# Mutating a minibinder against ribosomal protein S27

The target was ribosomal protein S27 from Methylobacterium.

Target sequence: MNTVFALILVCAASTAQPECTRETALNVATIKVPSVFACLMTGQTTVAREELLGDGRYTKVECGGRP

Starting binder sequence: GEEIIEKKQRKIKTKDGTFIITIIKDSKGKIYPWFSVEEDPEKGSVAYVPSKKYLKMYKEIVKVAEEAEKNPYENEEEVLEKIIKIIEKYLKKQ

Backbone model:
């Protein structure tokens, strides 16, 4: 029983990538994905579908077993 | 199936940084493409999307990934070539 979650972080472009975390992100979303192999792709398609990426922002997708 | 049977990766260097295209193919032939602008593939869990400058390019790449999920005829080489052409369209050559 292995559940995988995609942690989606949206950060300001002024935030350095290592500093883009749950605590510093402008937006945080967690979604359940069918496997670790689908995680990054599903995270990126979710970002695009929900239009989370816009002017002055980027996203970071991390995969793991906990929300 | 969720076993990986093939992994392809291509790095594309530009003035705005290096794009890394990764495509995994599983035992059922399903293809999972994504791209990133940074490095930590050793963690296997981090991807970045380029800044606003590349938003349109990113959306086109995502559409290719979505179509690959419907694939009776696509393979990872075709998907990789499609993504590379999108990147080349938006990245001006010198």
């Amino acid at each position: 029983m292995n559940t995988v979650f995609a942690l989606i972080l949206v950060c300001a472009a002024s935030t350095a990538q290592p500093e883009c975390t749950r605590e510093t992100a402008l937006n945080v979303a967690t979604i359940k994905v069918p496997s670790v192999f689908a995680c990054l792709m599903t995270g990126q398609t979710t970002v695009a579908r929900e239009e989370l990426l816009g002017d002055g922002r980027y996203t970071k997708v991390e995969c793991g077993g906990r929300p | 199936g969720e076993e990986i049977i093939e992994k392809k990766q291509r790095k594309i260097k530009t003035k705005d940084g290096t794009f890394i295209i990764t495509i995994i193919k599983d035992s059922k032939g399903k293809i999972y493409p994504w791209f990133s602008v940074e490095e930590d593939p050793e963690k296997g869990s981090v991807a970045y999307v380029p800044s606003k400058k590349y938003l349109k390019m990113y959306k086109e790449i995502v559409k290719v990934a979505e179509e690959a999920e419907k694939n009776p005829y696509e393979n990872e080489e075709e998907v990789l070539e499609k993504i590379i052409k999108i990147i080349e369209k938006y990245l001006k050559k010198q």

All structures and effects on binding were computed predictions, not measurements.

## Round 1: p.Lys52Arg

The mutation p.Lys52Arg left predicted affinity about level with that of the starting design, which remained the template, the best design so far. The binder's loop residue Lys52 had rested against target Asp55. Arginine could not be placed reliably, but it preserved the positive charge, which may explain the similar result.

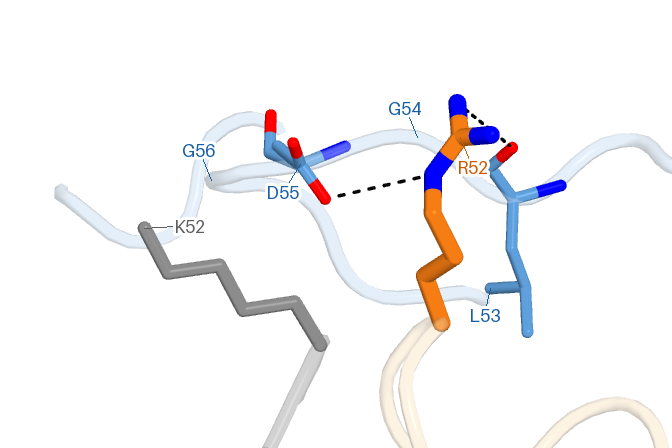
The view shows p.Lys52Arg near target Leu53, Gly54 and Asp55, with the old side chain gray, the new one orange and target residues blue. Throughout, dashed lines are the polar contacts of just the one model drawn; the text goes by what most predictions agree on, which may be fewer bonds.

## Round 2: p.Val49Met

Binding after p.Val49Met was predicted to be worse than the template's. Val49, on the binder's fourth strand, had packed against target Gln44 and Leu53 while its backbone hydrogen-bonded to that of target Thr59. No dependable geometry emerged for methionine. Its flexibility may have supported this strand pairing less well than the β-branched valine did.

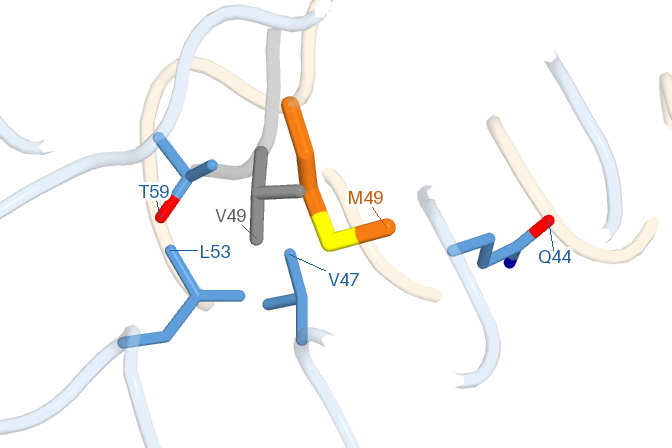
Target Gln44, Leu53 and Thr59 appear around p.Val49Met.

## Round 3: p.Tyr32Phe + p.Val49Ala + p.Glu69Ile

The p.Tyr32Phe + p.Val49Ala + p.Glu69Ile variant was expected to be less able to bind than the template. Tyr32, on the binder's third strand, had touched target Phe37, Ala38 and Met41, and Glu69, on its first helix, had also met that methionine. The new contacts were uncertain. Losing a hydroxyl, losing a charge or shrinking the side chain beside target Gln44 and Leu53 could each have contributed.

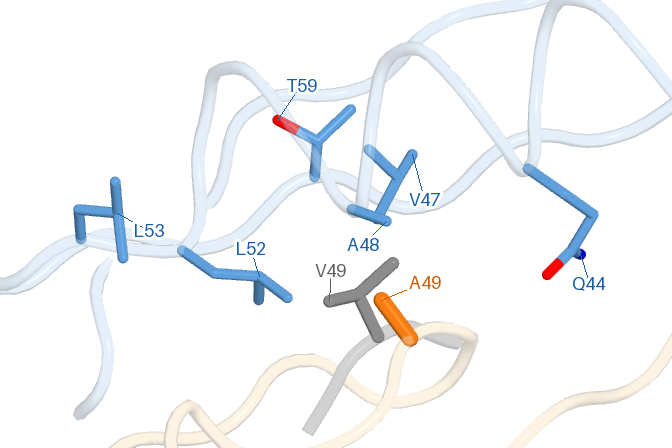
Target Gln44, Leu53 and Thr59 are drawn with p.Val49Ala.

## Round 4: p.Val49Phe

Applied to the template, p.Val49Phe yielded a tighter predicted binder and was carried forward. Phenylalanine kept the contact with target Leu53 but gave up valine's packing against target Gln44 and its backbone bond to target Thr59.

Elsewhere, target Gln44 gained a hydrogen bond from the backbone of binder Pro33 and packing from binder Trp34, while binder Tyr58 reached target Val47. Binder Tyr32 and Val62 lost touch with target Ala38 and Thr45, respectively. The rigid, nonpolar ring may have helped by reseating the interface as a whole.

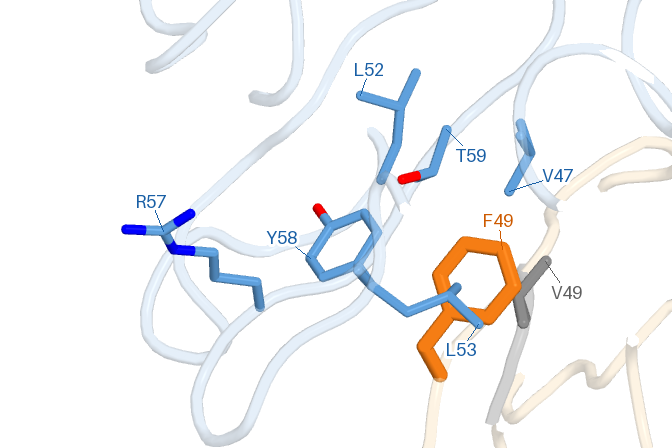
The close-up shows p.Val49Phe with target Val47, Leu53 and Thr59.

## Round 5: p.Ile24Val + p.Tyr32Ile

The computed effect of p.Ile24Val + p.Tyr32Ile was a large fall in affinity. Ile24, on the binder's second strand, had shared target Phe37 with binder Tyr32, which also lay against target Met41. The variant's arrangement was unresolved, but both replacements were smaller and may have left this hydrophobic patch poorly covered.

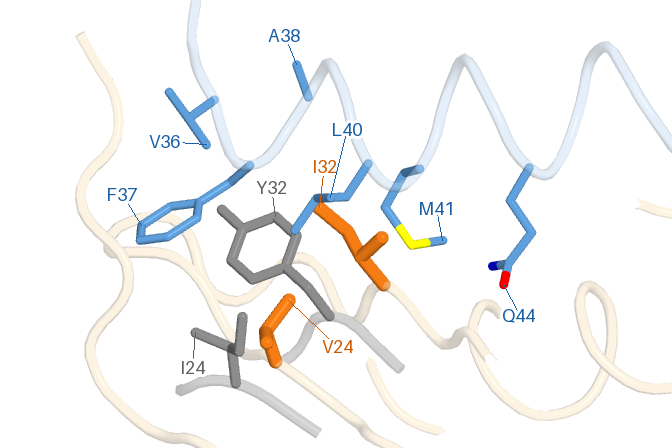
Target Phe37, Ala38 and Met41 accompany p.Ile24Val + p.Tyr32Ile.

## Round 6: p.Phe35His + p.Val46Tyr

After p.Phe35His + p.Val46Tyr, modelled binding was far worse than the template's. Binder Phe35, on the third strand, had bonded to target Gln44 through its backbone, and binder Val46, on the fourth, had contacted target Gln17 and Lys60. Neither replacement could be positioned with confidence. Tyrosine may have crowded the paired strands, or the more polar histidine may have unsettled the binder's fold.

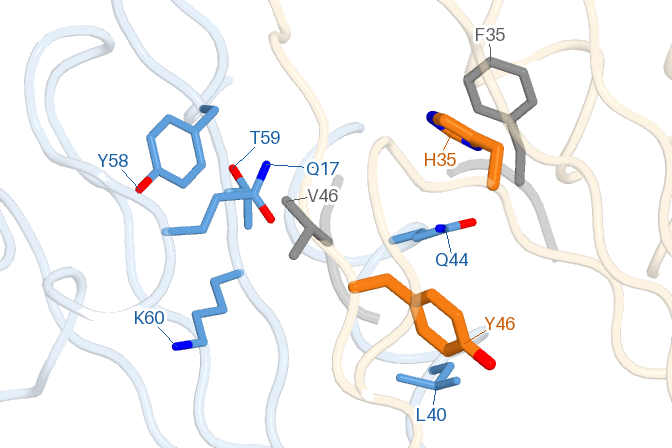
The view shows p.Phe35His + p.Val46Tyr with target Gln17, Gln44 and Lys60.

## Round 7: p.Ile24Trp + p.Ala47Ser + p.Val62Phe

The p.Ile24Trp + p.Ala47Ser + p.Val62Phe variant was predicted to be much less able to bind. Binder Ile24 had met target Phe37, binder Ala47 had only grazed the target strand from Tyr58 to Lys60, and the binder's helical Val62 had leaned on target Gln44 and Ala48. Without a reliable structure, crowding by either large ring could not be distinguished from a poorly accommodated serine hydroxyl.

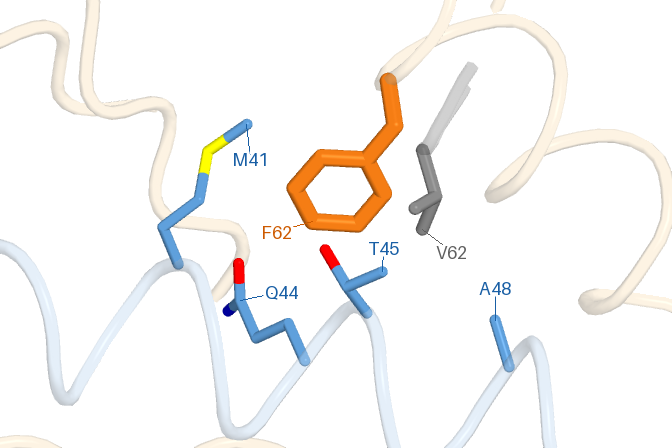
Target Gln44, Thr45 and Ala48 appear beside p.Val62Phe.

## Round 8: p.Lys8Leu + p.Phe35Ala

Introducing p.Lys8Leu + p.Phe35Ala gave a tighter modelled binder, which became the template. Position 8, on the binder's first strand, made no lasting target contact before or after. Binder Ala35 retained the backbone hydrogen bond to target Gln44, so that bond needed no aromatic ring.

Binder Ser45 gained a backbone bond with target Cys63, binder Ala47 met target Leu40, and binder Tyr32 regained target Ala38. In exchange, binder Phe49 left target Leu53, and binder Tyr58 lost its contact with target Val47 and its bond to the backbone of target Gln44. Extended strand pairing may have outweighed these losses, though neither mutation could be credited alone.

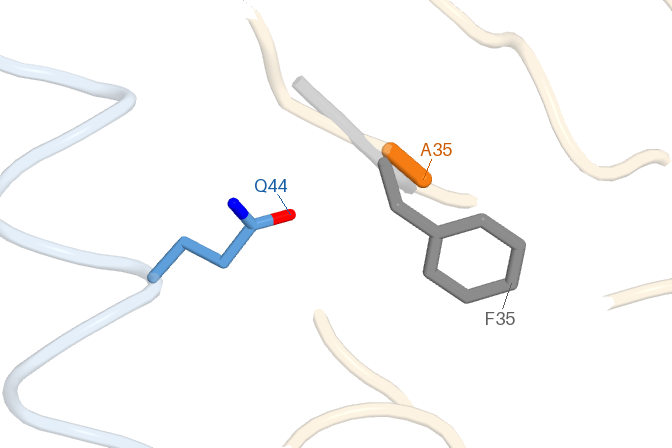
Target Gln44 is drawn with p.Phe35Ala.

## Round 9: p.Leu55Trp

The effect of p.Leu55Trp was to lower predicted affinity sharply. Leu55, on the binder's first helix, had sat against Ala48 on a target helix. Tryptophan's position was uncertain, but its broad indole may have been too bulky for the space between the helices.

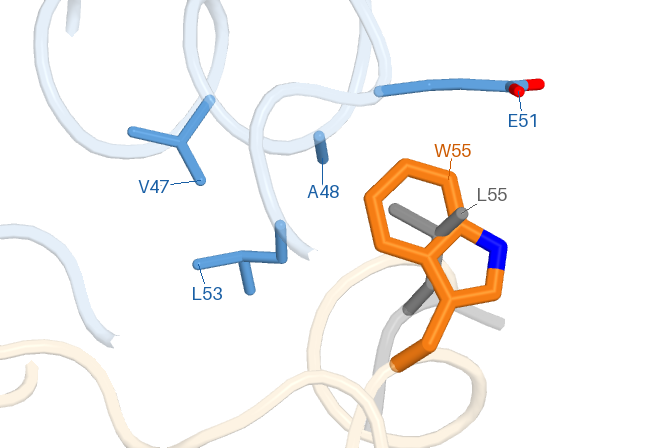
The close-up shows p.Leu55Trp with target Ala48, Glu51 and Leu53.

## Round 10: p.Ser45Thr + p.Tyr54His

The pair p.Ser45Thr + p.Tyr54His greatly weakened computed affinity. Both positions lay in binder loops, where Ser45 had paired with the backbone of target Cys63 and Tyr54 had no persistent target partner. The variant gave no trustworthy structure, and the earlier contacts did not explain the loss.

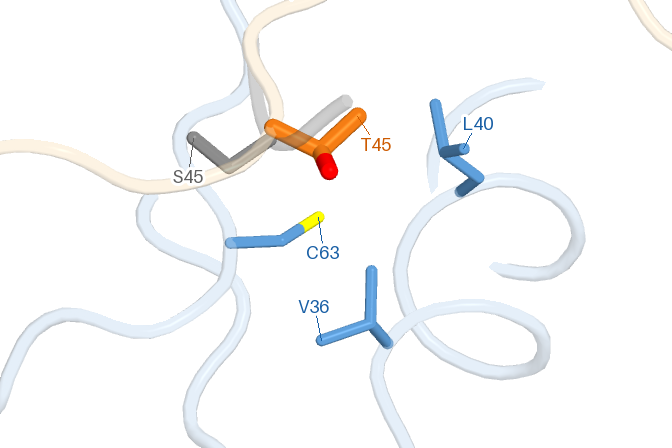
Target Val36, Leu40 and Cys63 appear around p.Ser45Thr.

## Round 11: p.Pro33Ala + p.Ser45Thr + p.Val46Glu

Binding after p.Pro33Ala + p.Ser45Thr + p.Val46Glu was predicted to be far poorer than the template's. Binder Pro33, on the third strand, had touched target Met41 and bonded through its backbone to target Gln44. Binder Val46 had lain against target Lys60 and Glu62. The new contacts were undetermined. Alanine may have relaxed a useful backbone constraint, or glutamate, a poorer strand former than valine, may have been repelled by target Glu62.

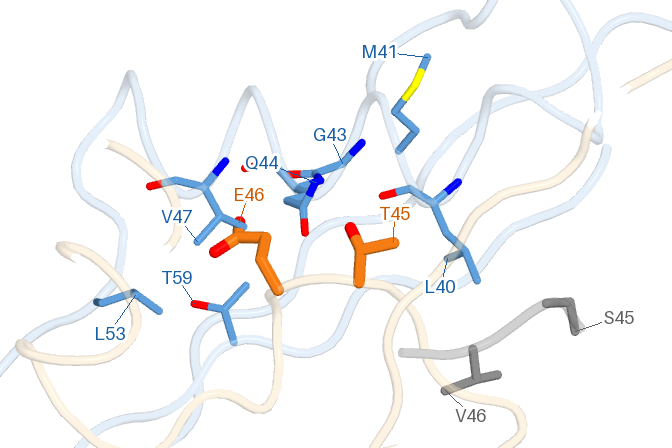
Target Leu40, Gln44 and Thr59 accompany p.Ser45Thr + p.Val46Glu.

## Round 12: p.Glu3Lys + p.Ser45Thr + p.Glu74Ile

The p.Glu3Lys + p.Ser45Thr + p.Glu74Ile variant was expected to bind far better and became the template. All three binder loop positions behaved as before: Lys3 only brushed target Phe37, Thr45 kept the backbone bond with target Cys63, and Ile74 had no stable target contact. Elsewhere, binder Leu55 gained target Leu53, while binder Ala65 lost target Met41.

These modest shifts did not explain so large a gain. Threonine may have favored an extended backbone, but it had also appeared in two much weaker variants, suggesting that the accompanying mutations mattered.

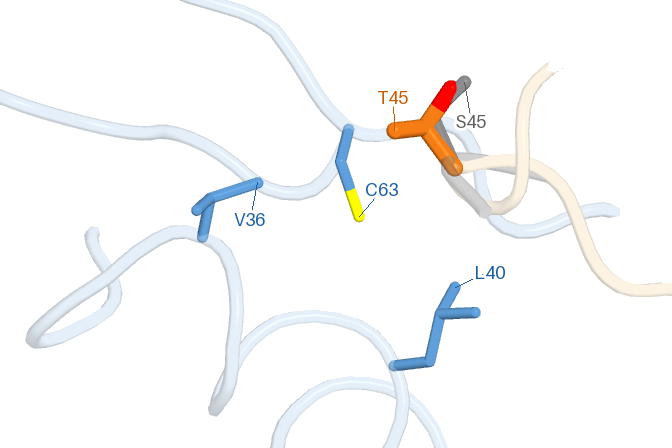
The view shows p.Ser45Thr with target Val36, Leu40 and Cys63.

## Round 13: p.Leu55Tyr

Applied to the new template, p.Leu55Tyr yielded a far looser predicted binder. Binder Leu55 had nestled among target Ala48, Glu51 and Leu53, and tyrosine could not be located reliably. Together with the tryptophan result, this suggested a site suited to a medium aliphatic side chain and intolerant of large rings.

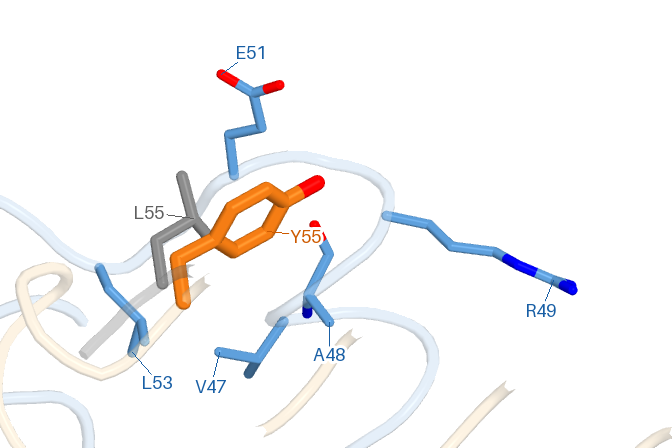
Target Ala48, Glu51 and Leu53 are drawn around p.Leu55Tyr.

## Round 14: p.Ile24Phe + p.Tyr48Leu + p.Phe49Asn

The consequence of p.Ile24Phe + p.Tyr48Leu + p.Phe49Asn was a steep drop in modelled affinity. On the binder's fourth strand, Tyr48 had contacted target Gln17, Tyr58 and Lys60. Binder Phe49 had by now settled against target Gln44 and Val61, with its backbone bond to target Thr59 restored. No clear arrangement emerged for the variant. Removing both rings may have stripped the strand of packing, although enlarging binder Ile24 beside target Phe37 could also have hurt.

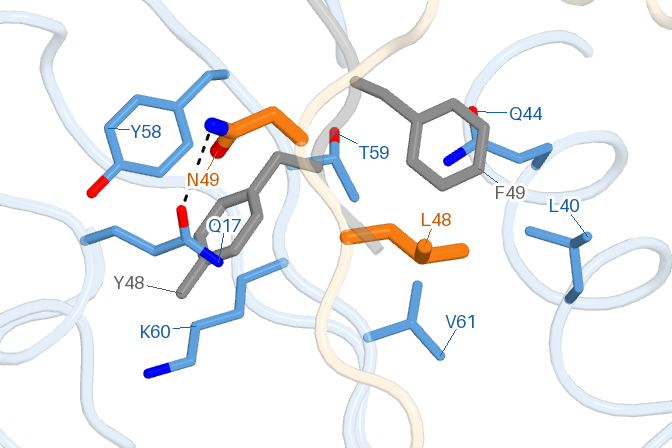
The close-up shows p.Tyr48Leu + p.Phe49Asn with target Gln44, Tyr58, Lys60 and Val61.

## Round 15: p.Tyr48Asn

The single mutation p.Tyr48Asn greatly weakened predicted affinity. The binder's tyrosine had offered a broad surface to target Gln17, Tyr58 and Lys60. Asparagine's contacts were unresolved, but its short, polar side chain probably could not span those residues. This round isolated the importance of binder Tyr48.

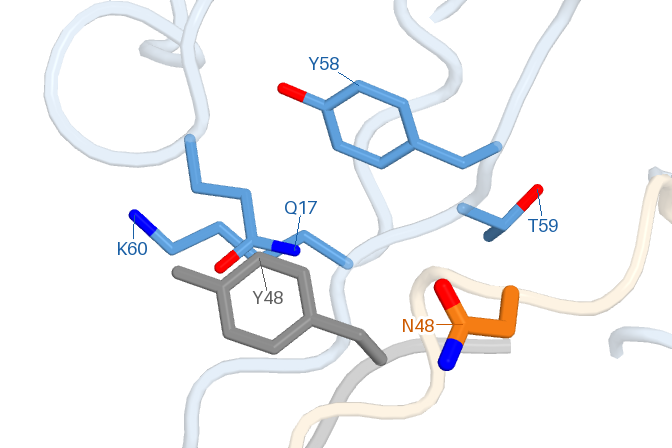
Target Gln17, Tyr58 and Lys60 appear beside p.Tyr48Asn.

## Round 16: p.Trp34Tyr + p.Ser51Pro

After p.Trp34Tyr + p.Ser51Pro, computed binding was far worse than the template's. On the binder's third strand, Tyr34 kept tryptophan's contacts with target Leu40 and Gln44. Binder Pro51, like the loop serine before it, only skimmed target Leu53, Gly54 and Arg57. Binder Lys59 stopped packing against target Glu51, which hardly explained so large a loss. A smaller ring or a proline-constrained loop may have contributed.

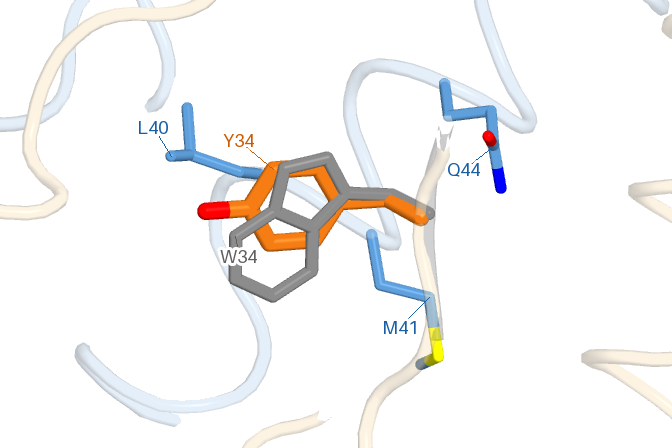
Target Leu40, Met41 and Gln44 are drawn with p.Trp34Tyr.

## The final design and the target's preferences

The best design came from round 12 and was predicted to bind far better than the starting design, with a confidently modelled interface. It carried p.Glu3Lys + p.Lys8Leu + p.Phe35Ala + p.Ser45Thr + p.Val49Phe + p.Glu74Ile.

Final binder sequence: GEKIIEKLQRKIKTKDGTFIITIIKDSKGKIYPWASVEEDPEKGTVAYFPSKKYLKMYKEIVKVAEEAEKNPYINEEEVLEKIIKIIEKYLKKQ

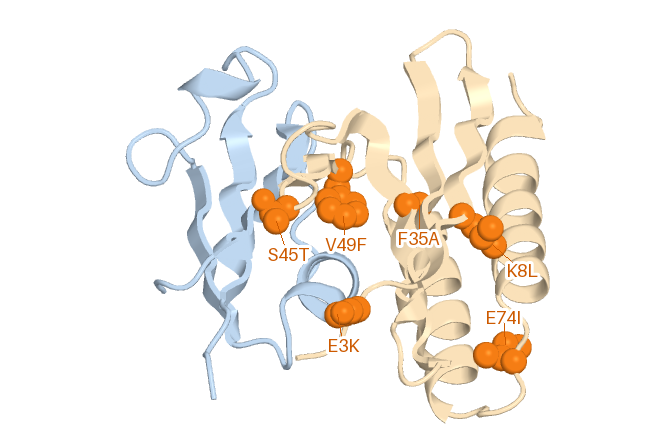
The final complex is shown with the target pale blue, the binder pale orange and side chains that differ from the start as orange spheres.

The predictions favored a binder whose residues 45, 47 and 49 paired through the backbone with target Cys63, Val61 and Thr59. Along this stretch of the binder, single mutations supported aromatic side chains: Tyr48 over asparagine, and Phe49 over valine or methionine. Support for the compact Thr45, Val46 and Ala47 came only from combined mutations.

The favored design also covered target Phe37, Leu40 and Met41 with nonpolar and aromatic binder residues, notably Ile24, Tyr32, Pro33 and Trp34. Backbone bonds from binder Pro33 and Ala35 held target Gln44, with a small side chain sufficing at position 35. The binder's first helix supplied an aliphatic Leu55 and two salt bridges, from Lys59 to target Glu51 and from Glu66 to target Arg49, though neither bridge was tested by mutation.

In the binder, the predictions argued most directly against large aromatic rings at position 55, asparagine at 48 and flexible methionine at 49. With less certainty, they also disfavored resizing Ile24 or replacing Val46 with a bulky or acidic residue.